# Reading a nanobody interface on an acyl carrier protein

The target is an acyl carrier protein from an unclassified Mesorhizobium: MSSIERPVSPSGDVDAGRAGPKPAEIKDWITSYIARLLDLKPSTIGRTQTFDEIGLDSMMTIVMTEELGLWLGREIDPTSAYDHPTIERFSTHISTVQSC

The starting binder is a nanobody (VHH): QVQLVESGGGLVQPGGSLRLSCAASGSDGIVLTRGWYRQAPGKQRELVAHIGSVGITSYADSVKGRFTISRDNAKNTVYLQMNSLKPEDTAVYYCNERALVLLGGSPSNYKPEDSWGQGTQVTVSS

Predicted starting complex, target first:
Amino acid sequence: MSSIERPVSPSGDVDAGRAGPKPAEIKDWITSYIARLLDLKPSTIGRTQTFDEIGLDSMMTIVMTEELGLWLGREIDPTSAYDHPTIERFSTHISTVQSC
Amino acid sequence: QVQLVESGGGLVQPGGSLRLSCAASGSDGIVLTRGWYRQAPGKQRELVAHIGSVGITSYADSVKGRFTISRDNAKNTVYLQMNSLKPEDTAVYYCNERALVLLGGSPSNYKPEDSWGQGTQVTVSS
Repeated sequence: MSSIERPVSPSGDVDAGRAGPKPAEIKDWITSYIARLLDLKPSTIGRTQTFDEIGLDSMMTIVMTEELGLWLGREIDPTSAYDHPTIERFSTHISTVQSC
Repeated sequence: QVQLVESGGGLVQPGGSLRLSCAASGSDGIVLTRGWYRQAPGKQRELVAHIGSVGITSYADSVKGRFTISRDNAKNTVYLQMNSLKPEDTAVYYCNERALVLLGGSPSNYKPEDSWGQGTQVTVSS
């Protein structure tokens, strides 16, 4: 049996009484992800560096974005990290976008 | 198409432990997560735990501190160590893989897909 619904709870858009994920939580997740991916100390990863400057290529950025969506329980536009190409901008964008 | 084979389920008394294994073969695309869902009679399938491409783990609140997901990349296998089992953990446990299947052309031409094992019964009862 294949389930279309993954219980990727919590979904921020269906629980209006729950605060959506805070930018700091999203920033911490992204920082930890990149640190593990590139074997870097989290403290060396600048929040205003572009993902390219940090060392991510296009496929790494796509995979990161998809995994972030799974963690948040919602779909993220795969082009978002290119439109908002730093940890600061990407996390702010994600925390303010309502999932439909 | 990926094949996921679970093992390690069974009958155990409350407070007992079980270790589930899920061996994967034939994975297609870029694997995002592997993990475990469960479904009790009359309930919806729910996430138990998953592990991502760089080793970040996630757990349902109901199992945090009792269950541990891990993996052995050489064997292409994920494990779920279940300790301090309770009757409410009784369910069929399903192995899951979520991957990006590349559709060709540009790098952004892909789709996410979920694959599931056959399920293994875990029963916690005296």

The site is mostly helical. The nanobody's CDR1 and CDR3 loops meet the target's stretch from Met59 to Leu70, while CDR2 lies against the target's Trp29, Tyr33, Arg36 and Leu37. Residues are numbered sequentially along each chain, not by an antibody scheme.

All structures here are computed, and whether a mutation helps, harms or leaves binding alone is a prediction rather than a measurement. Each trial mutates the nanobody and is compared with the parent sequence, the best design up to that point.

## CDR1 and CDR3 along the Glu66 helix

What comes of changing leucine 32 to alanine and leucine 100 to valine? The pair scores below the parent sequence. In CDR1, Leu32 rests on the target's Val63, Glu66, Glu67 and Leu70, whereas alanine only grazes Val63 and Glu67. Val100 in CDR3 adds the target's Ile62 and Val63 as the binder shifts, but this apparently cannot replace leucine's broad cover.

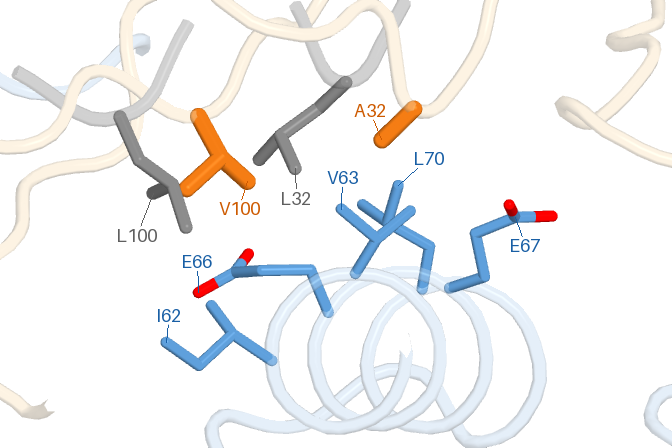
Leucine 32 to alanine and leucine 100 to valine near the target's Val63, Glu66 and Leu70, with old side chains gray, new ones orange and target residues blue. Throughout, dashed lines are the polar contacts of just the one model drawn; only those that persist from model to model count as bonds in the text.

How do serine 108 to tyrosine and proline 112 to valine fare in CDR3? They score above the parent sequence and are carried forward. Serine hardly reaches the target's Ile62, while the tyrosine ring lies against Ile62, Pro78 and Thr79. The binder shifts, bringing its Tyr110 onto Pro78 too. Position 112 only brushes the target's Glu66 either way, so the ring is the likelier cause, though it is not tested alone.

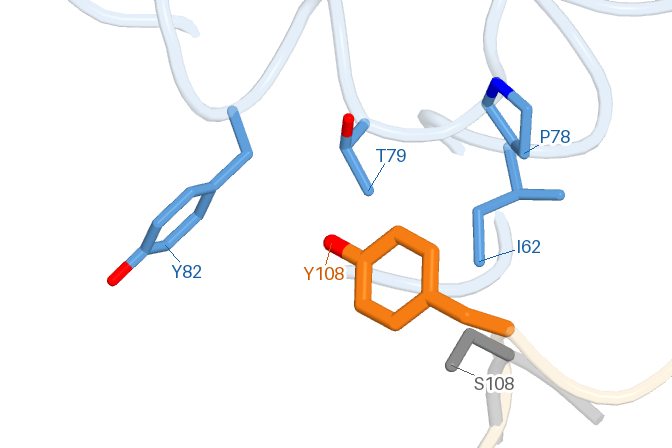
Serine 108 to tyrosine beside the target's Ile62, Pro78 and Thr79.

What about leucine 32 to lysine with threonine 33 to leucine? This CDR1 variant scores far below the parent sequence. Leu33 improves on threonine's faint touch of the target's Leu70, but Lys32 keeps none of leucine's contacts. Lysine might seem suited to the target's Glu66 and Glu67, yet no lasting salt bridge forms.

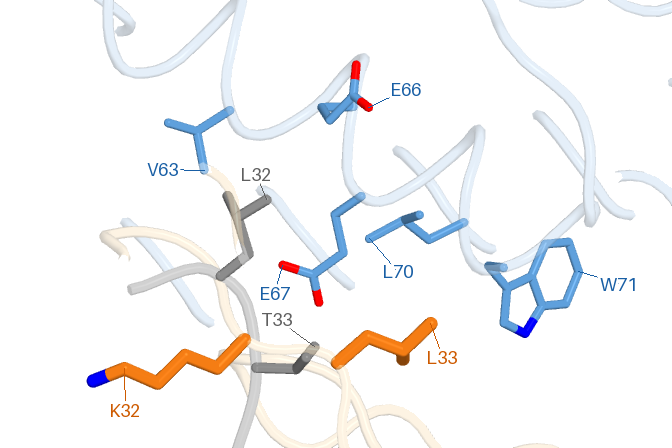
Leucine 32 to lysine and threonine 33 to leucine near the target's Val63, Glu67 and Leu70.

## CDR2 and the neighbouring loops

Where do isoleucine 56 to phenylalanine and tyrosine 110 to arginine leave the design? They leave it scoring below the parent sequence. Phe56 in CDR2 keeps the target's Trp29, Tyr33 and Arg36 and adds Val8 and Ser32. Arg110 trades tyrosine's hydrogen bond to the target's Glu66 for a salt bridge and loses Ile62. That lost nonpolar contact may outweigh the gains.

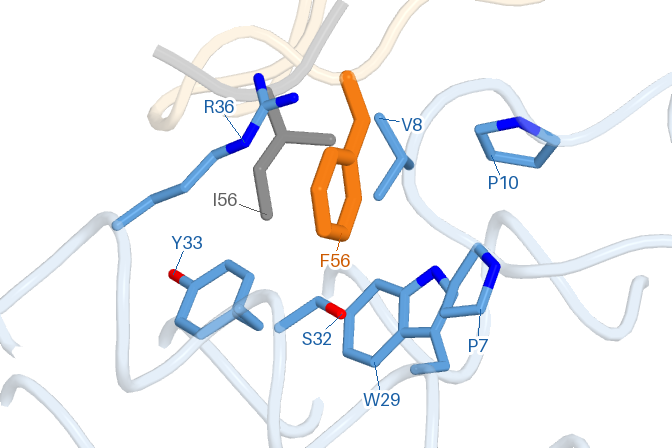
Isoleucine 56 to phenylalanine among the target's Trp29, Ser32, Tyr33 and Arg36.

What is the effect of threonine 33 to tyrosine with serine 58 to tryptophan? The result scores below the parent sequence. Tyr33 settles on the target's Leu70, and Trp58 in CDR2 just skims the target's Trp71, where serine had no stable partner. The binder's Leu32 slides from Val63 to Leu70. These contacts do not clearly explain the drop.

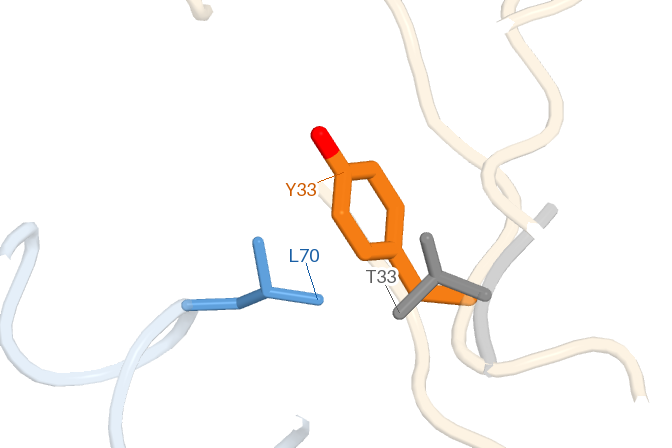
Threonine 33 to tyrosine beside the target's Leu70.

How does the design respond to serine 53 to glycine and tyrosine 108 to asparagine? It scores far below the parent sequence. In CDR2, Ser53 hydrogen-bonds through its hydroxyl to the target's Tyr33 and Glu67, and glycine retains only the backbone bond to Glu67. The smaller, polar Asn108 gives up Pro78 and Thr79 and merely grazes the target's Ile62 and Tyr82. Either loss could matter.

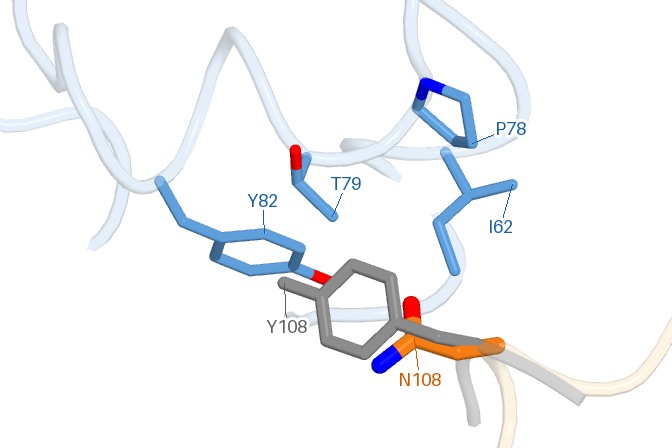
Tyrosine 108 to asparagine near the target's Ile62, Pro78, Thr79 and Tyr82.

What follows from valine 54 to tryptophan with tyrosine 110 to phenylalanine? The variant scores far below the parent sequence, and no reliable bound structure emerges. Val54 in CDR2 normally nestles against the target's Tyr33, Arg36 and Leu37, where tryptophan may be too bulky. Phenylalanine also lacks the hydroxyl that bonds to the target's Glu66. Both explanations remain guesses.

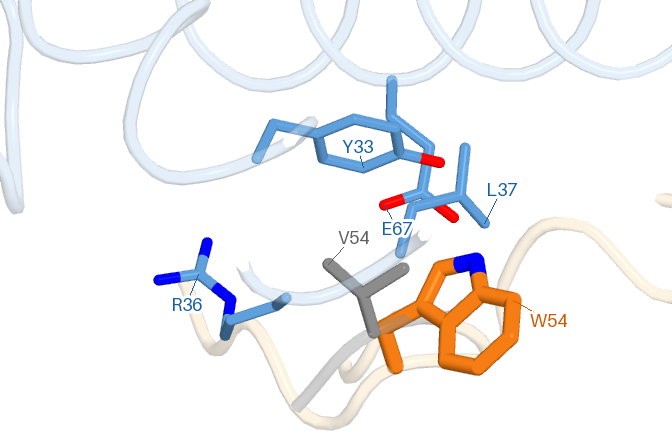
Valine 54 to tryptophan near the target's Tyr33, Arg36 and Leu37.

## CDR3 and its partners around Ile62 and Glu66

What happens when leucine 32 to lysine is paired with leucine 100 to asparagine? The design scores far below the parent sequence. Asn100 replaces light contacts with a hydrogen bond to the target's Glu66, and the binder's Thr33 gains one to Glu67. However, Lys32 again finds no stable partner, and the binder's Ile30 leaves the target's Met59. The new polar bonds seem a poor exchange for nonpolar packing.

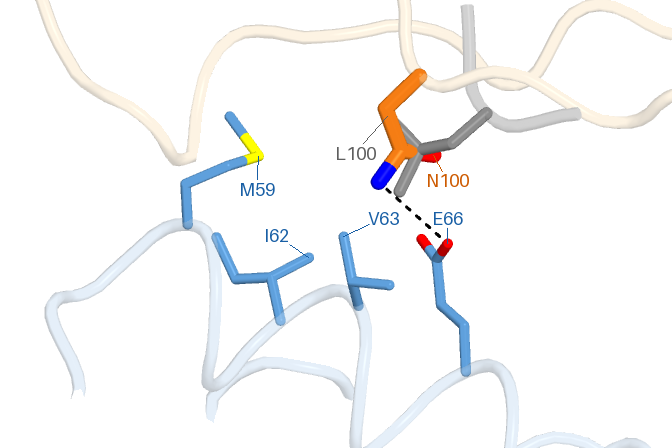
Leucine 100 to asparagine near the target's Ile62, Val63 and Glu66.

How do serine 53 to valine and tyrosine 108 to glycine compare? Together they score far below the parent sequence. Valine, like glycine before it, cannot make serine's side-chain bonds to the target's Tyr33 and Glu67. The binder's Gly55 also loses its backbone bond to the target's Arg36, and Gly108 scarcely reaches Ile62. Two separate patches lose contacts at once.

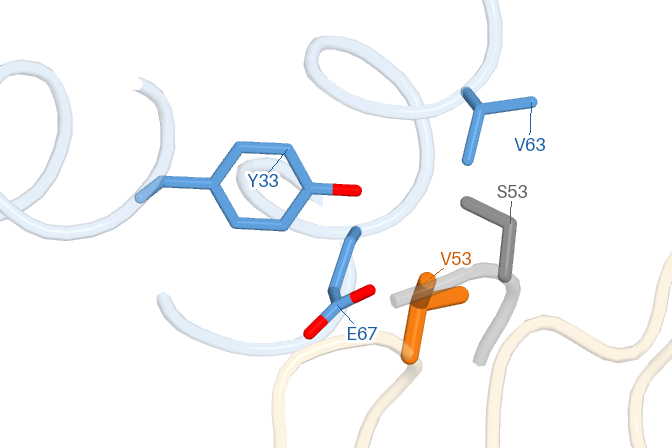
Serine 53 to valine beside the target's Tyr33, Val63 and Glu67.

What do proline 107 to leucine and tyrosine 108 to isoleucine do? They score about level with the parent sequence, which is retained. Ile108 holds the target's Pro78 and Thr79 but not Ile62. Leu107 leans on the target's Ser58 and Met59, where proline only brushed Met59 and Ile62. One may offset the other, suggesting that an aromatic ring at 108 is not the only option.

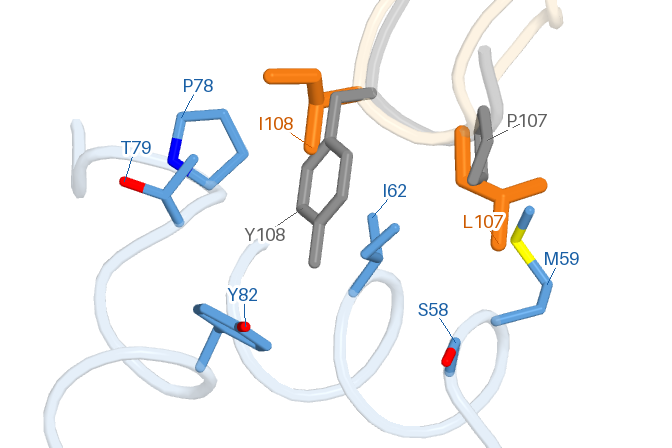
Proline 107 to leucine and tyrosine 108 to isoleucine near the target's Ser58, Met59, Pro78 and Thr79.

What results from arginine 98 to aspartate with tyrosine 110 to arginine? This CDR3 pair scores below the parent sequence. Asp98 removes a positive charge close to the target's Arg6 and still touches Leu70, which looks favorable. But Arg110 again forms its salt bridge to the target's Glu66 without covering Ile62, and the binder's Ile30 loses Met59. These losses may mask any benefit.

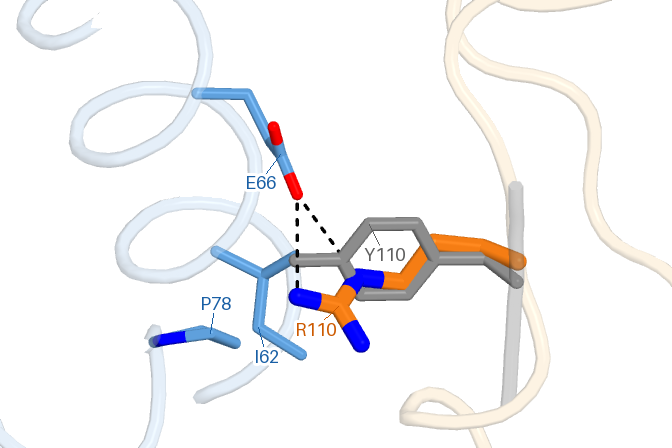
Tyrosine 110 to arginine near the target's Ile62, Glu66 and Pro78.

And tyrosine 108 to glycine together with tyrosine 110 to arginine? That combination scores far below the parent sequence. Gly108 has no lasting contact, while Arg110 touches the target's Ile62 and Pro78 and pairs with Glu66. Since arginine reaches Ile62 this time, that contact alone is not enough. Removing both rings probably leaves this patch poorly covered.

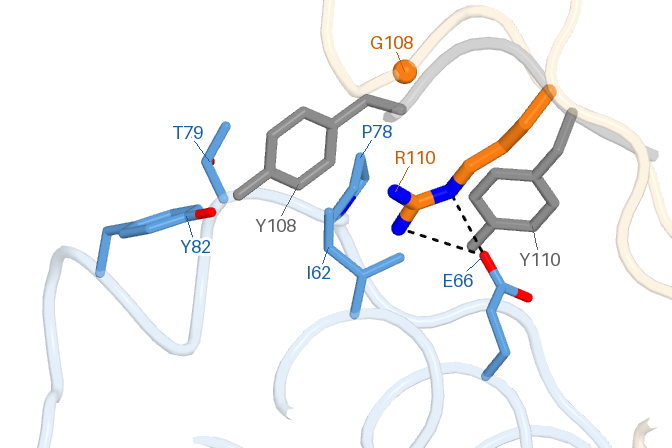
Tyrosine 108 to glycine and tyrosine 110 to arginine near the target's Ile62, Glu66, Pro78 and Thr79.

Where does tyrosine 108 to isoleucine land alongside tyrosine 110 to tryptophan? It scores below the parent sequence. Trp110 preserves contact with the target's Ile62 and Pro78 and a hydrogen bond to Glu66. Yet the binder shifts, and Ile108 no longer holds the target at all. Isoleucine's fit there seems to depend on its neighbours.

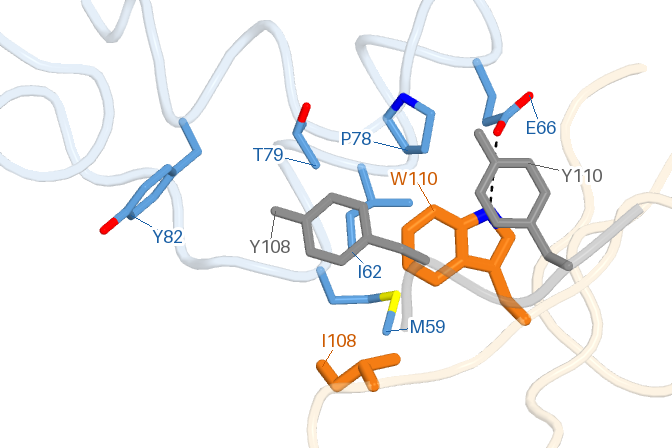
Tyrosine 108 to isoleucine and tyrosine 110 to tryptophan near the target's Ile62, Glu66 and Pro78.

How does tyrosine 108 to glycine do with valine 112 to leucine? The pair scores below the parent sequence. The longer Leu112 makes fuller contact with the target's Glu66, but Gly108 keeps only a faint touch of Ile62. The binder's Tyr110 also comes off the target's Pro78, and its Leu32 off Glu66, so the ring at 108 may help position other residues.

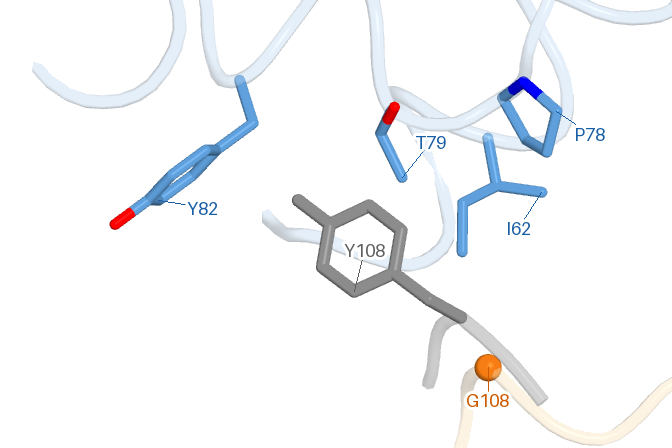
Tyrosine 108 to glycine near the target's Ile62, Pro78 and Thr79.

What is the outcome of leucine 32 to serine with leucine 100 to valine? The design scores far below the parent sequence. Val100 spreads over the target's Met59, Ile62, Val63 and Glu66, while Ser32 keeps only Glu67. As the binder shifts, its Tyr108 loses Pro78 and its Tyr110 no longer lies against Glu66. Every replacement for Leu32 covers less of the helix, a plausible common cause of these drops.

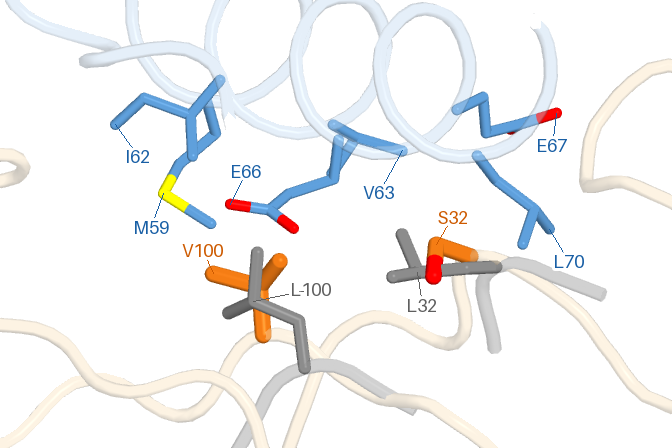
Leucine 32 to serine and leucine 100 to valine along the target's Ile62, Val63, Glu66 and Glu67.

## The CDR2 face around Tyr33 and Arg36

What do valine 54 to methionine and proline 107 to tyrosine bring? They score far below the parent sequence, with no trustworthy model of the complex. This is the second larger residue at 54 to accompany such a result, hinting at limited room by the target's Tyr33, Arg36 and Leu37. Tyrosine in place of the lightly touching Pro107 could also be responsible.

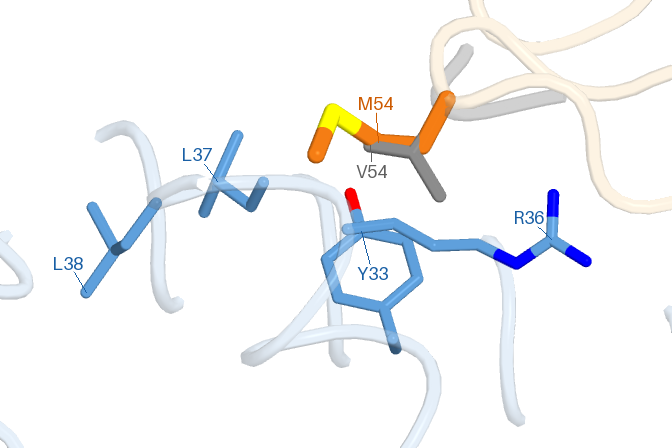
Valine 54 to methionine, laid onto the earlier design's pose, near the target's Tyr33, Arg36 and Leu37.

How do isoleucine 56 to leucine and serine 58 to asparagine perform? They score above the parent sequence and are kept. Leu56 retains the target's Trp29, Tyr33 and Arg36 and adds Ser32. Where serine had no stable partner, Asn58 rests on the target's Trp71 and hydrogen-bonds to its backbone, a job well suited to an amide. The binder shifts, placing its Ile30 on Val63 and its Leu32 and Thr33 on Leu70. Neither mutation can take sole credit.

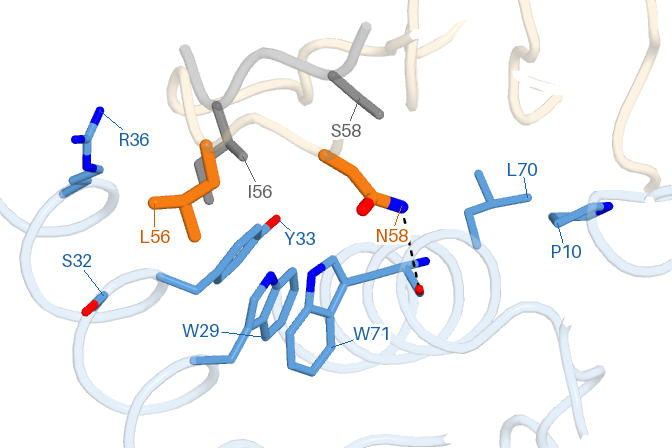
Isoleucine 56 to leucine and serine 58 to asparagine near the target's Trp29, Ser32, Tyr33, Arg36 and Trp71.

## The whole interface

The best design carries Leu56, Asn58, Tyr108 and Val112. It scores far above the starting nanobody, and its interface is predicted with confidence.

Its sequence is: QVQLVESGGGLVQPGGSLRLSCAASGSDGIVLTRGWYRQAPGKQRELVAHIGSVGLTNYADSVKGRFTISRDNAKNTVYLQMNSLKPEDTAVYYCNERALVLLGGSPYNYKVEDSWGQGTQVTVSS

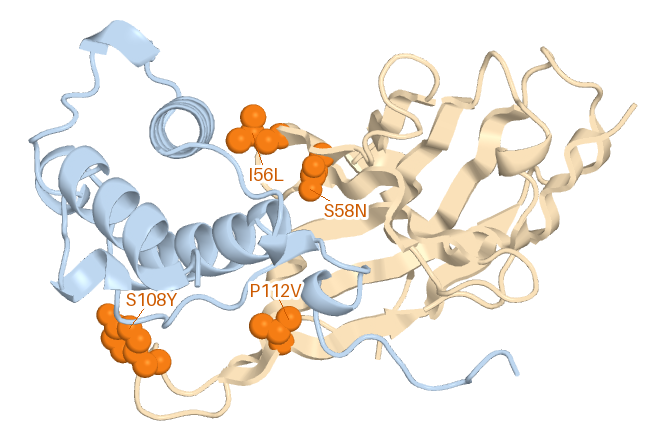
The whole final complex, with the target pale blue, the binder pale orange and the side chains that differ from the start as orange spheres.

What does this target want from a binder? Since the mutations come in pairs, each preference is an inference. In CDR1, the predictions favor leucine at 32 along the target's Glu66, Glu67 and Leu70, beside Ile30 on Met59 and Val63. In CDR2, they favor a hydroxyl at 53 for the target's Tyr33 and Glu67, compact valine at 54, leucine at 56 against Trp29 and Tyr33, and asparagine at 58 for the Trp71 backbone. In CDR3, they favor a large side chain at 108 on the target's Pro78 and Thr79, with tyrosine the best supported, and tyrosine at 110 to combine packing with a hydrogen bond to Glu66.

The predictions argue against small or charged residues at 32, losing the hydroxyl at 53, added bulk at 54, and glycine or asparagine at 108. They also discourage giving up nonpolar packing to place a positive charge near the target's glutamates.